Interviewer: The target is a bacterial acylphosphatase: MVSYPVLRLARRYVIGGRVQGVGFRFFAEEAAAREGLHGWVRNLPDGRVEISAEGDAEALERFERHIRHGPPAARIEQVEVDESAPTGRNTGFSIR

The starting nanobody, numbered sequentially along its chain, is: QVQLVESGGGLVQPRGSLRLSCAASGFTFSIYSMSWYRQAPGKEREMVSTIFAVSGTTNYSDSVKGRFTISRDNAKNTVYLHMNSLKPEDTAVYYCNALGLYDRPWGQGTQVTVSS

Predicted complex (target, then binder):
């Protein structure tokens, strides 16, 4: 049986605080994989982490809650969220 | 209550080896990815290594890649860090933790000291 259409969303996150060197990118990659989300995560030169994530709306909400919590050693001080039009592409989720 | 008990640290000469253990309880160990962190005096905790629960994929910080190996034993609720080719800059208190637990209890850690 093919899957039925679901609401698809795309979001861009920029996360500030103590978020590099704490395993944030690996944390995000695993969280996205568990939820079947597509996109990427990267460290920014200014010390922040940037995430692009796209997929099922409920999966994205669960992912976002995990990202706002972060890995154990992180200290998250800011989370900027922007919504975007989903591409519809199933690229997998990678670290850049 | 989540409990994490690290052990296996000690004083070791450069290029030596140690195996750290972390006994975990109070959560379903087998479904949580586990990480090792370390904290040197005057520094913040940094990630050393992670092992994913489902895929078993391991990841390492650049500073330890090729020298340290993370593994887990779900039957014993234990994660390990095998440390080889130790350097004075590896001197730190080492901690384990689980990814994604809402509570973030830290254990007391285990001290690793590599003589200079």
């Amino acid at each position: 049986m093919v899957s039925y259409p679901v609401l698809r969303l795309a979001r861009r996150y920029v996360i500030g605080g103590r978020v590099q060197g704490v395993g944030f990118r690996f944390f995000a990659e695993e969280a996205a994989a568990r939820e079947g989300l597509h996109g990427w995560v990267r460290n920014l030169p200014d010390g922040r982490v940037e995430i692009s994530a796209e997929g099922d709306a409920e999966a994205l909400e669960r992912f976002e809650r995990h990202i706002r919590h972060g890995p154990p050693a992180a200290r998250i001080e800011q989370v900027e969220v922007d919504e975007s039009a989903p591409t519809g592409r199933n690229t997998g989720f990678s670290i850049r | 209550q989540v409990q994490l008990v690290e052990s296996g640290g000690g004083l070791v000469q450069p290029r030596g080896s140690l195996r750290l253990s972390c006994a975990a309880s109070g959560f379903t160990f087998s479904i949580y990815s586990m990480s090792w962190y370390r904290q040197a005096p005057g520094k913040e905790r940094e990630m050393v290594s992670t092992i994913f629960a489902v895929s078993g994929t391991t990841n390492y910080s650049d500073s330890v890649k090729g020298r340290f190996t993370i593994s887990r034993d779900n039957a014993k609720n234990t994660v390990y860090l095998h440390m080889n080719s130790l350097k004075p800059e590896d001197t730190a208190v080492y901690y384990c933790n689980a990814l994604g637990l809402y509570d973030r209890p830290w254990g007391q850690g285990t001290q690793v000291t590599v003589s200079s």

Designer: All structures and mutation effects here are computed predictions, not measurements.

Interviewer: I'm tempted to drop the first variant: S to Q at position 33, F to W at 52 and N to P at 59. Would I miss a better binder?

Designer: No, predicted binding falls far below our reference, the starting design. There, S33 in CDR1 hydrogen-bonds to target E30, while F52 and N59 in CDR2 rest on target F26. The variant has no reliable placement, so crowding is only a guess.

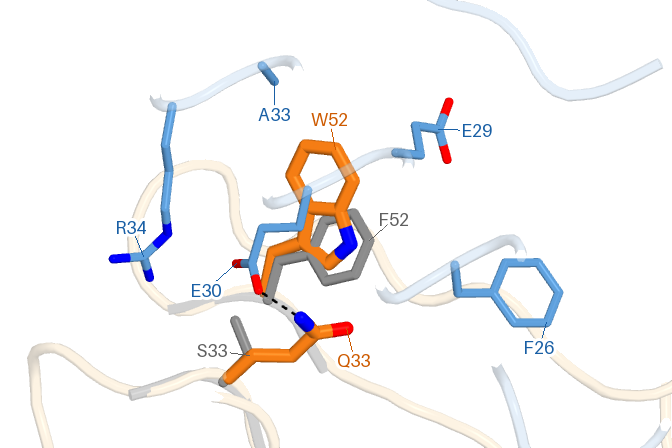
Positions 33 (S to Q) and 52 (F to W) near target F26 and E30, with old side chains gray, new ones orange and target residues blue. In every panel, a dashed line is a polar contact in that particular model; only those that persist from model to model count as bonds in the text.

Interviewer: True or false: F to Y at position 52 with G to S at 100 weakens binding.

Designer: True, and greatly, by prediction. F52 lies against target F26 and E30, where an added hydroxyl may fit poorly, and G100 in CDR3 grazes target F27 and H66. No dependable complex emerges.

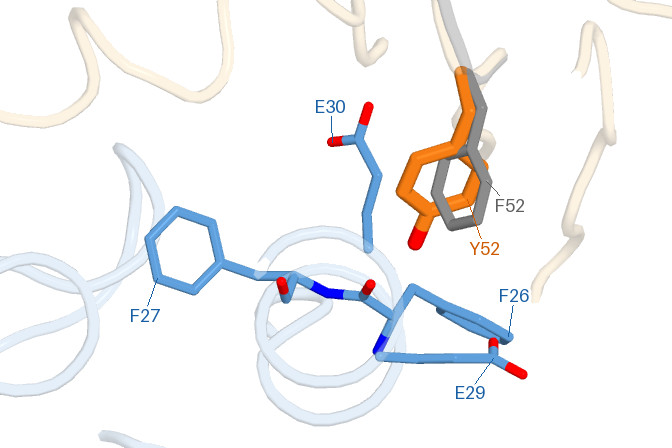
F to Y at position 52, overlaid on the reference pose near target F26 and E30.

Interviewer: Does F to Y at position 52 with L to V at 101 hold on more tightly?

Designer: Seemingly not; the modelled grip is far looser, again without a trustworthy pose. L101 only brushes target H69, so suspicion falls on the shared tyrosine, though it is never tested alone.

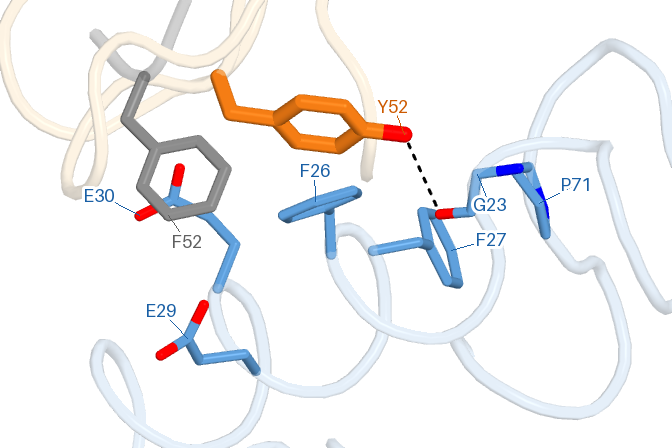
F to Y at position 52 near target F26, F27 and E30.

Interviewer: If we swap in A to E at position 98, G to L at 100 and Y to F at 102, does the hold change?

Designer: Yes, it is predicted to weaken. L100 gains contacts along the target helix from F27 to R34, but F102 trades the tyrosine's contacts with target H69 for packing on R34. Binder R104 and W106 also lose contacts with the target's P71–A73 loop, perhaps outweighing the gains.

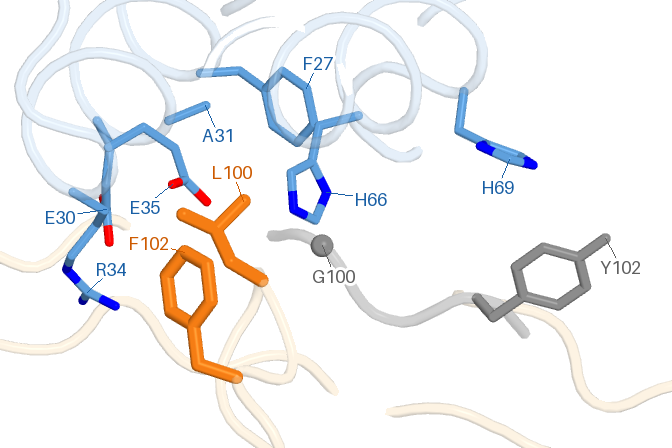
Positions 100 (G to L) and 102 (Y to F) near target F27, R34 and H69.

Interviewer: Statement: S to R at position 33, N to S at 59 and L to I at 99 would impair recognition. True?

Designer: True, severely, the prediction says, and no credible pose remains. Arginine might seem a natural partner for target E30, but could be too long here. The other mutations alter side chains touching target F26, F27 and P72, so blame is unclear.

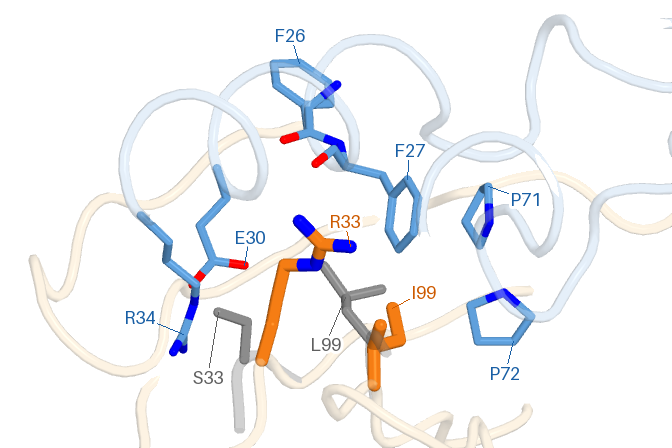
Positions 33 (S to R) and 99 (L to I), overlaid on the reference pose near target F27 and E30.

Interviewer: Would dropping S to G at position 33 with F to L at 52 mean missing a better binder?

Designer: Yes, keep it; predicted binding is far better, and this becomes the reference. Binder G33, A53 and V54 now hydrogen-bond to target E30 through their backbones. L52 retains target F26 and E30 and adds E29, while binder T50 reaches F26. Together, the smaller side chains probably let the loops settle around E30, whose carboxylate suits backbone NH groups.

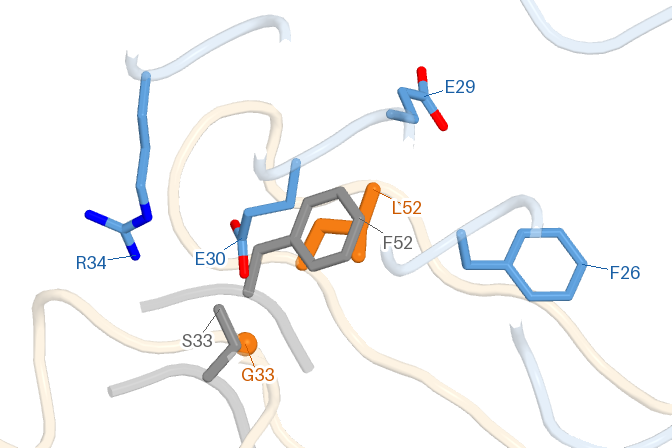
Positions 33 (S to G) and 52 (F to L) near target F26, E29 and E30.

Interviewer: True or false: I to Q at position 31 with Y to T at 102 binds less tightly.

Designer: False; computed binding is roughly equal, so the reference stays. Position 31 bonds to target R34 through its backbone, which glutamine preserves. T102 gives up the tyrosine's packing on target H66 and H69, while binder R104 gains contact with target P71, possibly compensating.

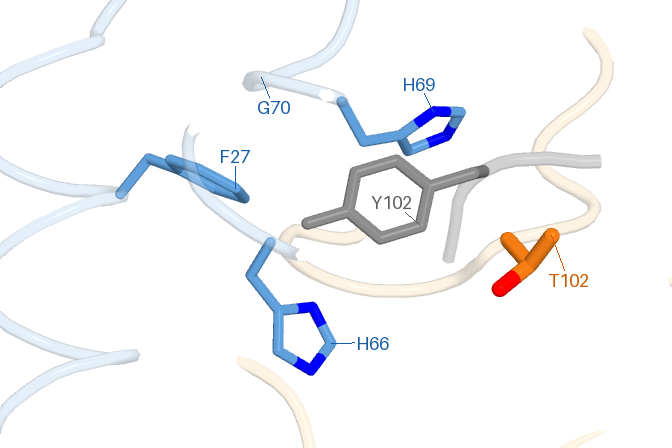
Y to T at position 102 near target H66 and H69.

Interviewer: Does G to F at position 33 with L to F at 99 tighten the grip?

Designer: Seemingly not; the predicted grip is much weaker, with no settled pose. Rings may not fit where G33 meets target E30 and L99 meets target F27.

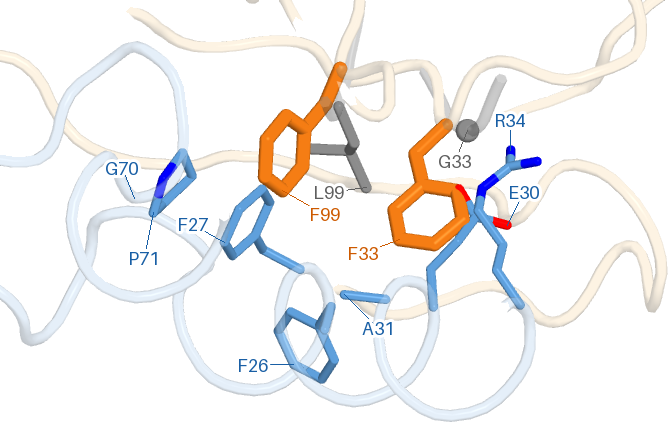
Positions 33 (G to F) and 99 (L to F), overlaid on the reference pose near target F27 and E30.

Interviewer: With V to I at position 54, S to T at 55 and T to S at 57, does the binder hold differently?

Designer: Yes, it is expected to hold better, and all three mutations enter the reference. I54 keeps valine's backbone bond to target E30 and its packing on E30, A33 and R34. T55 and S57 make light new contacts around target E29. CDR2 may fit the helix more snugly, but no single mutation can claim the credit.

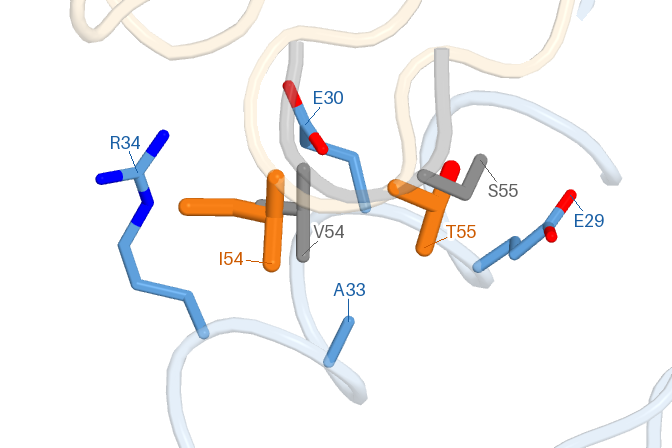
Positions 54 (V to I) and 55 (S to T) near target E29, E30, A33 and R34.

Interviewer: Statement: N to I at position 97, Y to W at 102 and R to N at 104 would impair recognition. True?

Designer: True, and badly, in the prediction. I97 still touches target P72, and N104 loses only a faint contact. W102 stays against target H66 and H69, but lacks the tyrosine's hydrogen bond to H66 and packing on F27. Binder Y37, L52 and I54 shed contacts too, suggesting a wider shift.

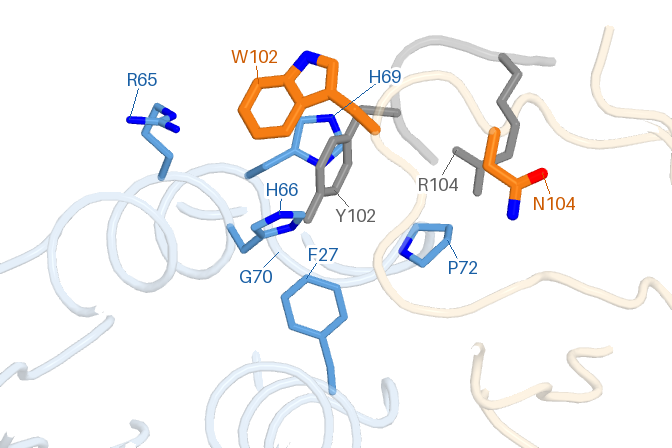
Positions 102 (Y to W) and 104 (R to N) near target F27, H66 and P72.

Interviewer: I'm inclined to discard I to W at position 31, I to Q at 54 and R to W at 104. Any loss?

Designer: No, drop it; predicted binding declines. W31 and Q54 keep the backbone bonds to target R34 and E30, and W104 loses just a glancing touch on target P72. The contacts don't explain the decline.

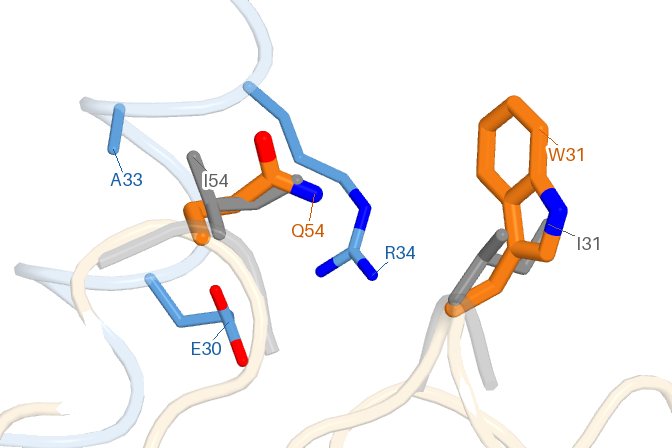
Positions 31 (I to W) and 54 (I to Q) near target E30, A33 and R34.

Interviewer: True or false: G to Q at position 33, A to P at 53 and L to I at 99 weaken binding.

Designer: True; the model predicts a steep fall and finds no convincing pose. Proline has no backbone NH to offer target E30, glutamine may crowd that site, and isoleucine reshapes the side chain facing target F27. Any could contribute.

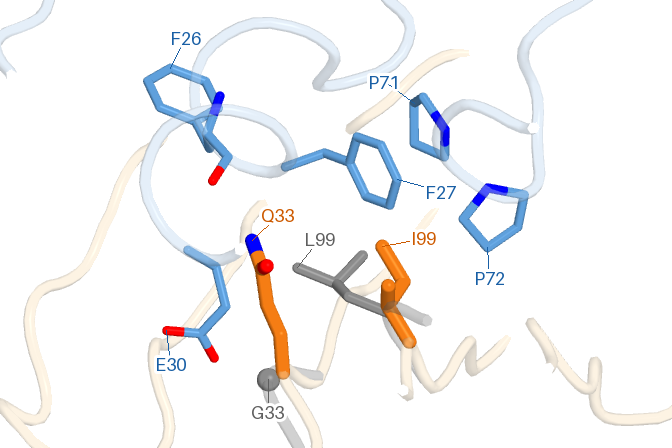
Positions 33 (G to Q) and 99 (L to I), overlaid on the reference pose near target F27 and E30.

Interviewer: Do I to S at position 31, G to L at 33 and Y to F at 102 give a tighter hold?

Designer: Apparently not; the computed hold is far weaker. S31 keeps its backbone bond to target R34, but L33 presses against target E30 without glycine's hydrogen bond. F102, lacking the hydroxyl, has no lasting contact, and binder L52 leaves target F26.

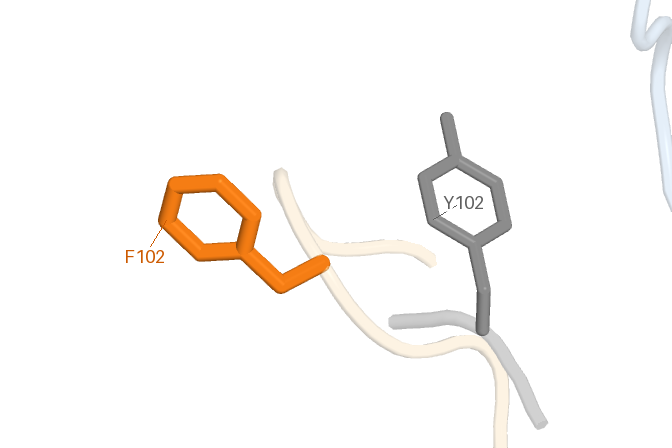
Y to F at position 102, with the old binder overlaid on the new pose.

Interviewer: If we swap in T to E at position 50 and L to D at 99, does anything change?

Designer: Yes, it is predicted to lose much of its hold, with no reliable placement. T50 and L99 lie against target F26 and F27, and burying negative charges against those rings is probably costly.

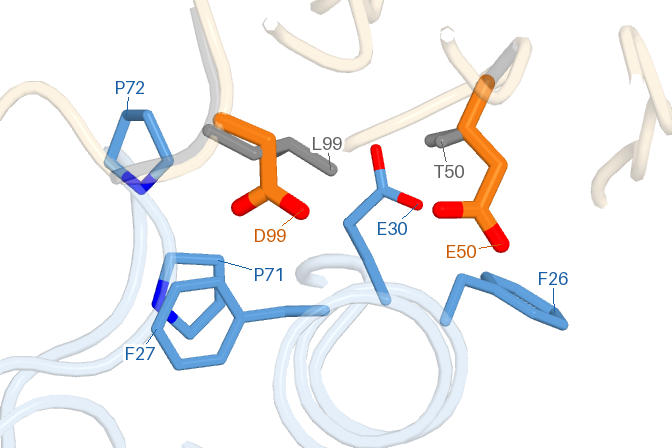
Positions 50 (T to E) and 99 (L to D), overlaid on the reference pose near target F26 and F27.

Interviewer: Statement: I to V at position 54, N to M at 59 and L to G at 99 would impair recognition. True?

Designer: True; modelled recognition suffers greatly. M59 still meets target F26, but G99 scarcely reaches target F27, and V54 loses its bond to target E30. Valine made that bond in an earlier reference, so I suspect the gap left by leucine.

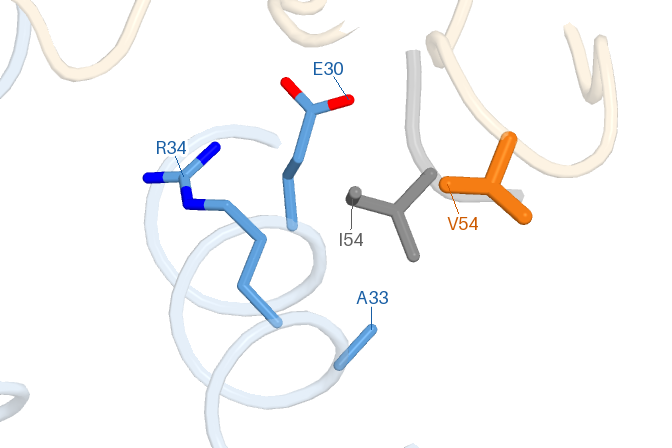
I to V at position 54 near target E30, A33 and R34.

Interviewer: Would skipping Y to F at position 32, S to D at 57 and N to D at 59 cost me a better binder?

Designer: No, predicted binding drops sharply. F32 grazes the target as tyrosine did. D57 puts a negative charge beside target E29, a likely repulsion. D59 remains against target F26, but binder M47 loses that ring.

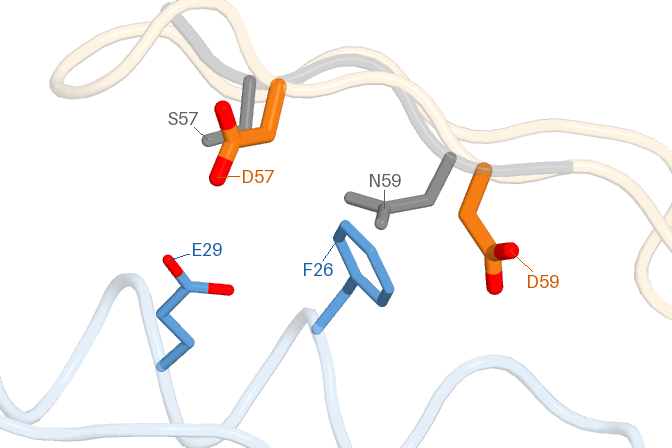
Positions 57 (S to D) and 59 (N to D) near target F26 and E29.

Interviewer: True or false: I to Q at position 54, G to W at 100 and R to M at 104 loosen binding.

Designer: True, by a wide predicted margin. W100 gains packing on target E30, A31, R34 and H66, while Q54 loses its backbone bond to E30 and M104 has no stable contact. Q54 kept that bond earlier, so the tryptophan may be displacing the helix.

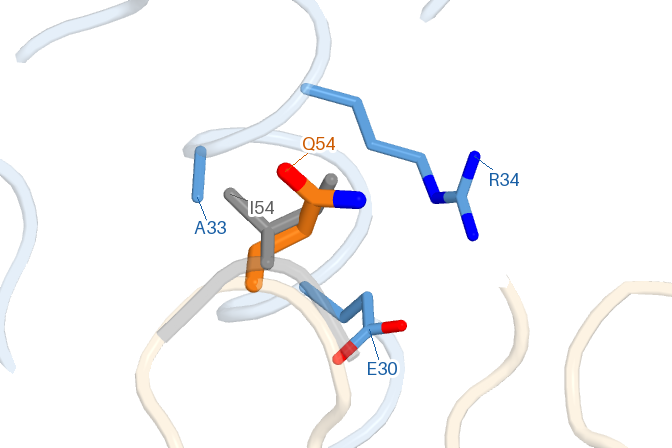
I to Q at position 54 near target E30, A33 and R34.

Interviewer: Which design comes out best, and what does this target want?

Designer: The round nine design, predicted to bind far better than the start, carries G33, L52, I54, T55 and S57: QVQLVESGGGLVQPRGSLRLSCAASGFTFSIYGMSWYRQAPGKEREMVSTILAITGSTNYSDSVKGRFTISRDNAKNTVYLHMNSLKPEDTAVYYCNALGLYDRPWGQGTQVTVSS

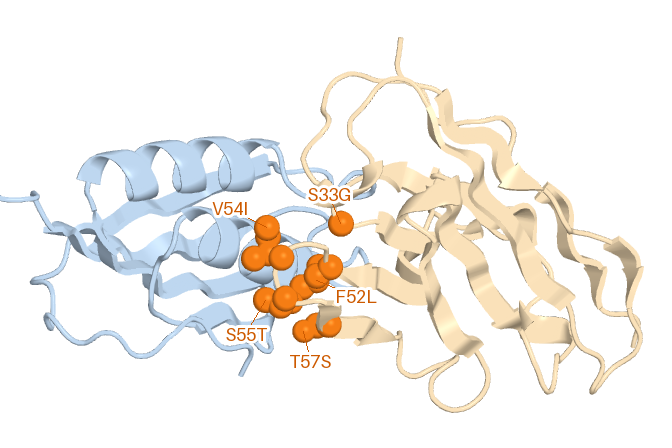
The final complex, with the target pale blue, the binder pale orange and side chains that differ from the start as orange spheres.

Designer: The predictions favor close backbone contact with target E30 from binder positions 33, 53 and 54. That suggests glycine at 33, leucine at 52 and a branched hydrophobic residue at 54. Target F26 and F27 suit uncharged partners: binder M47, T50, L52, N59 and L99. Tyrosine at 102 reaches target H66 and H69, though one threonine variant does about as well.

The framework contacts are never directly mutated. Binder Y37 and W106 cover target P72 and A73, E44 forms salt bridges with target R18 and R75, and M47 pairs backbones with target G21.

The predictions disfavor variants with bulk at 33 or 100, larger rings at 52, proline at 53, replacements for L99, or acids facing target F26, F27 and E29. Because the mutations come in groups, each of these preferences is an inference.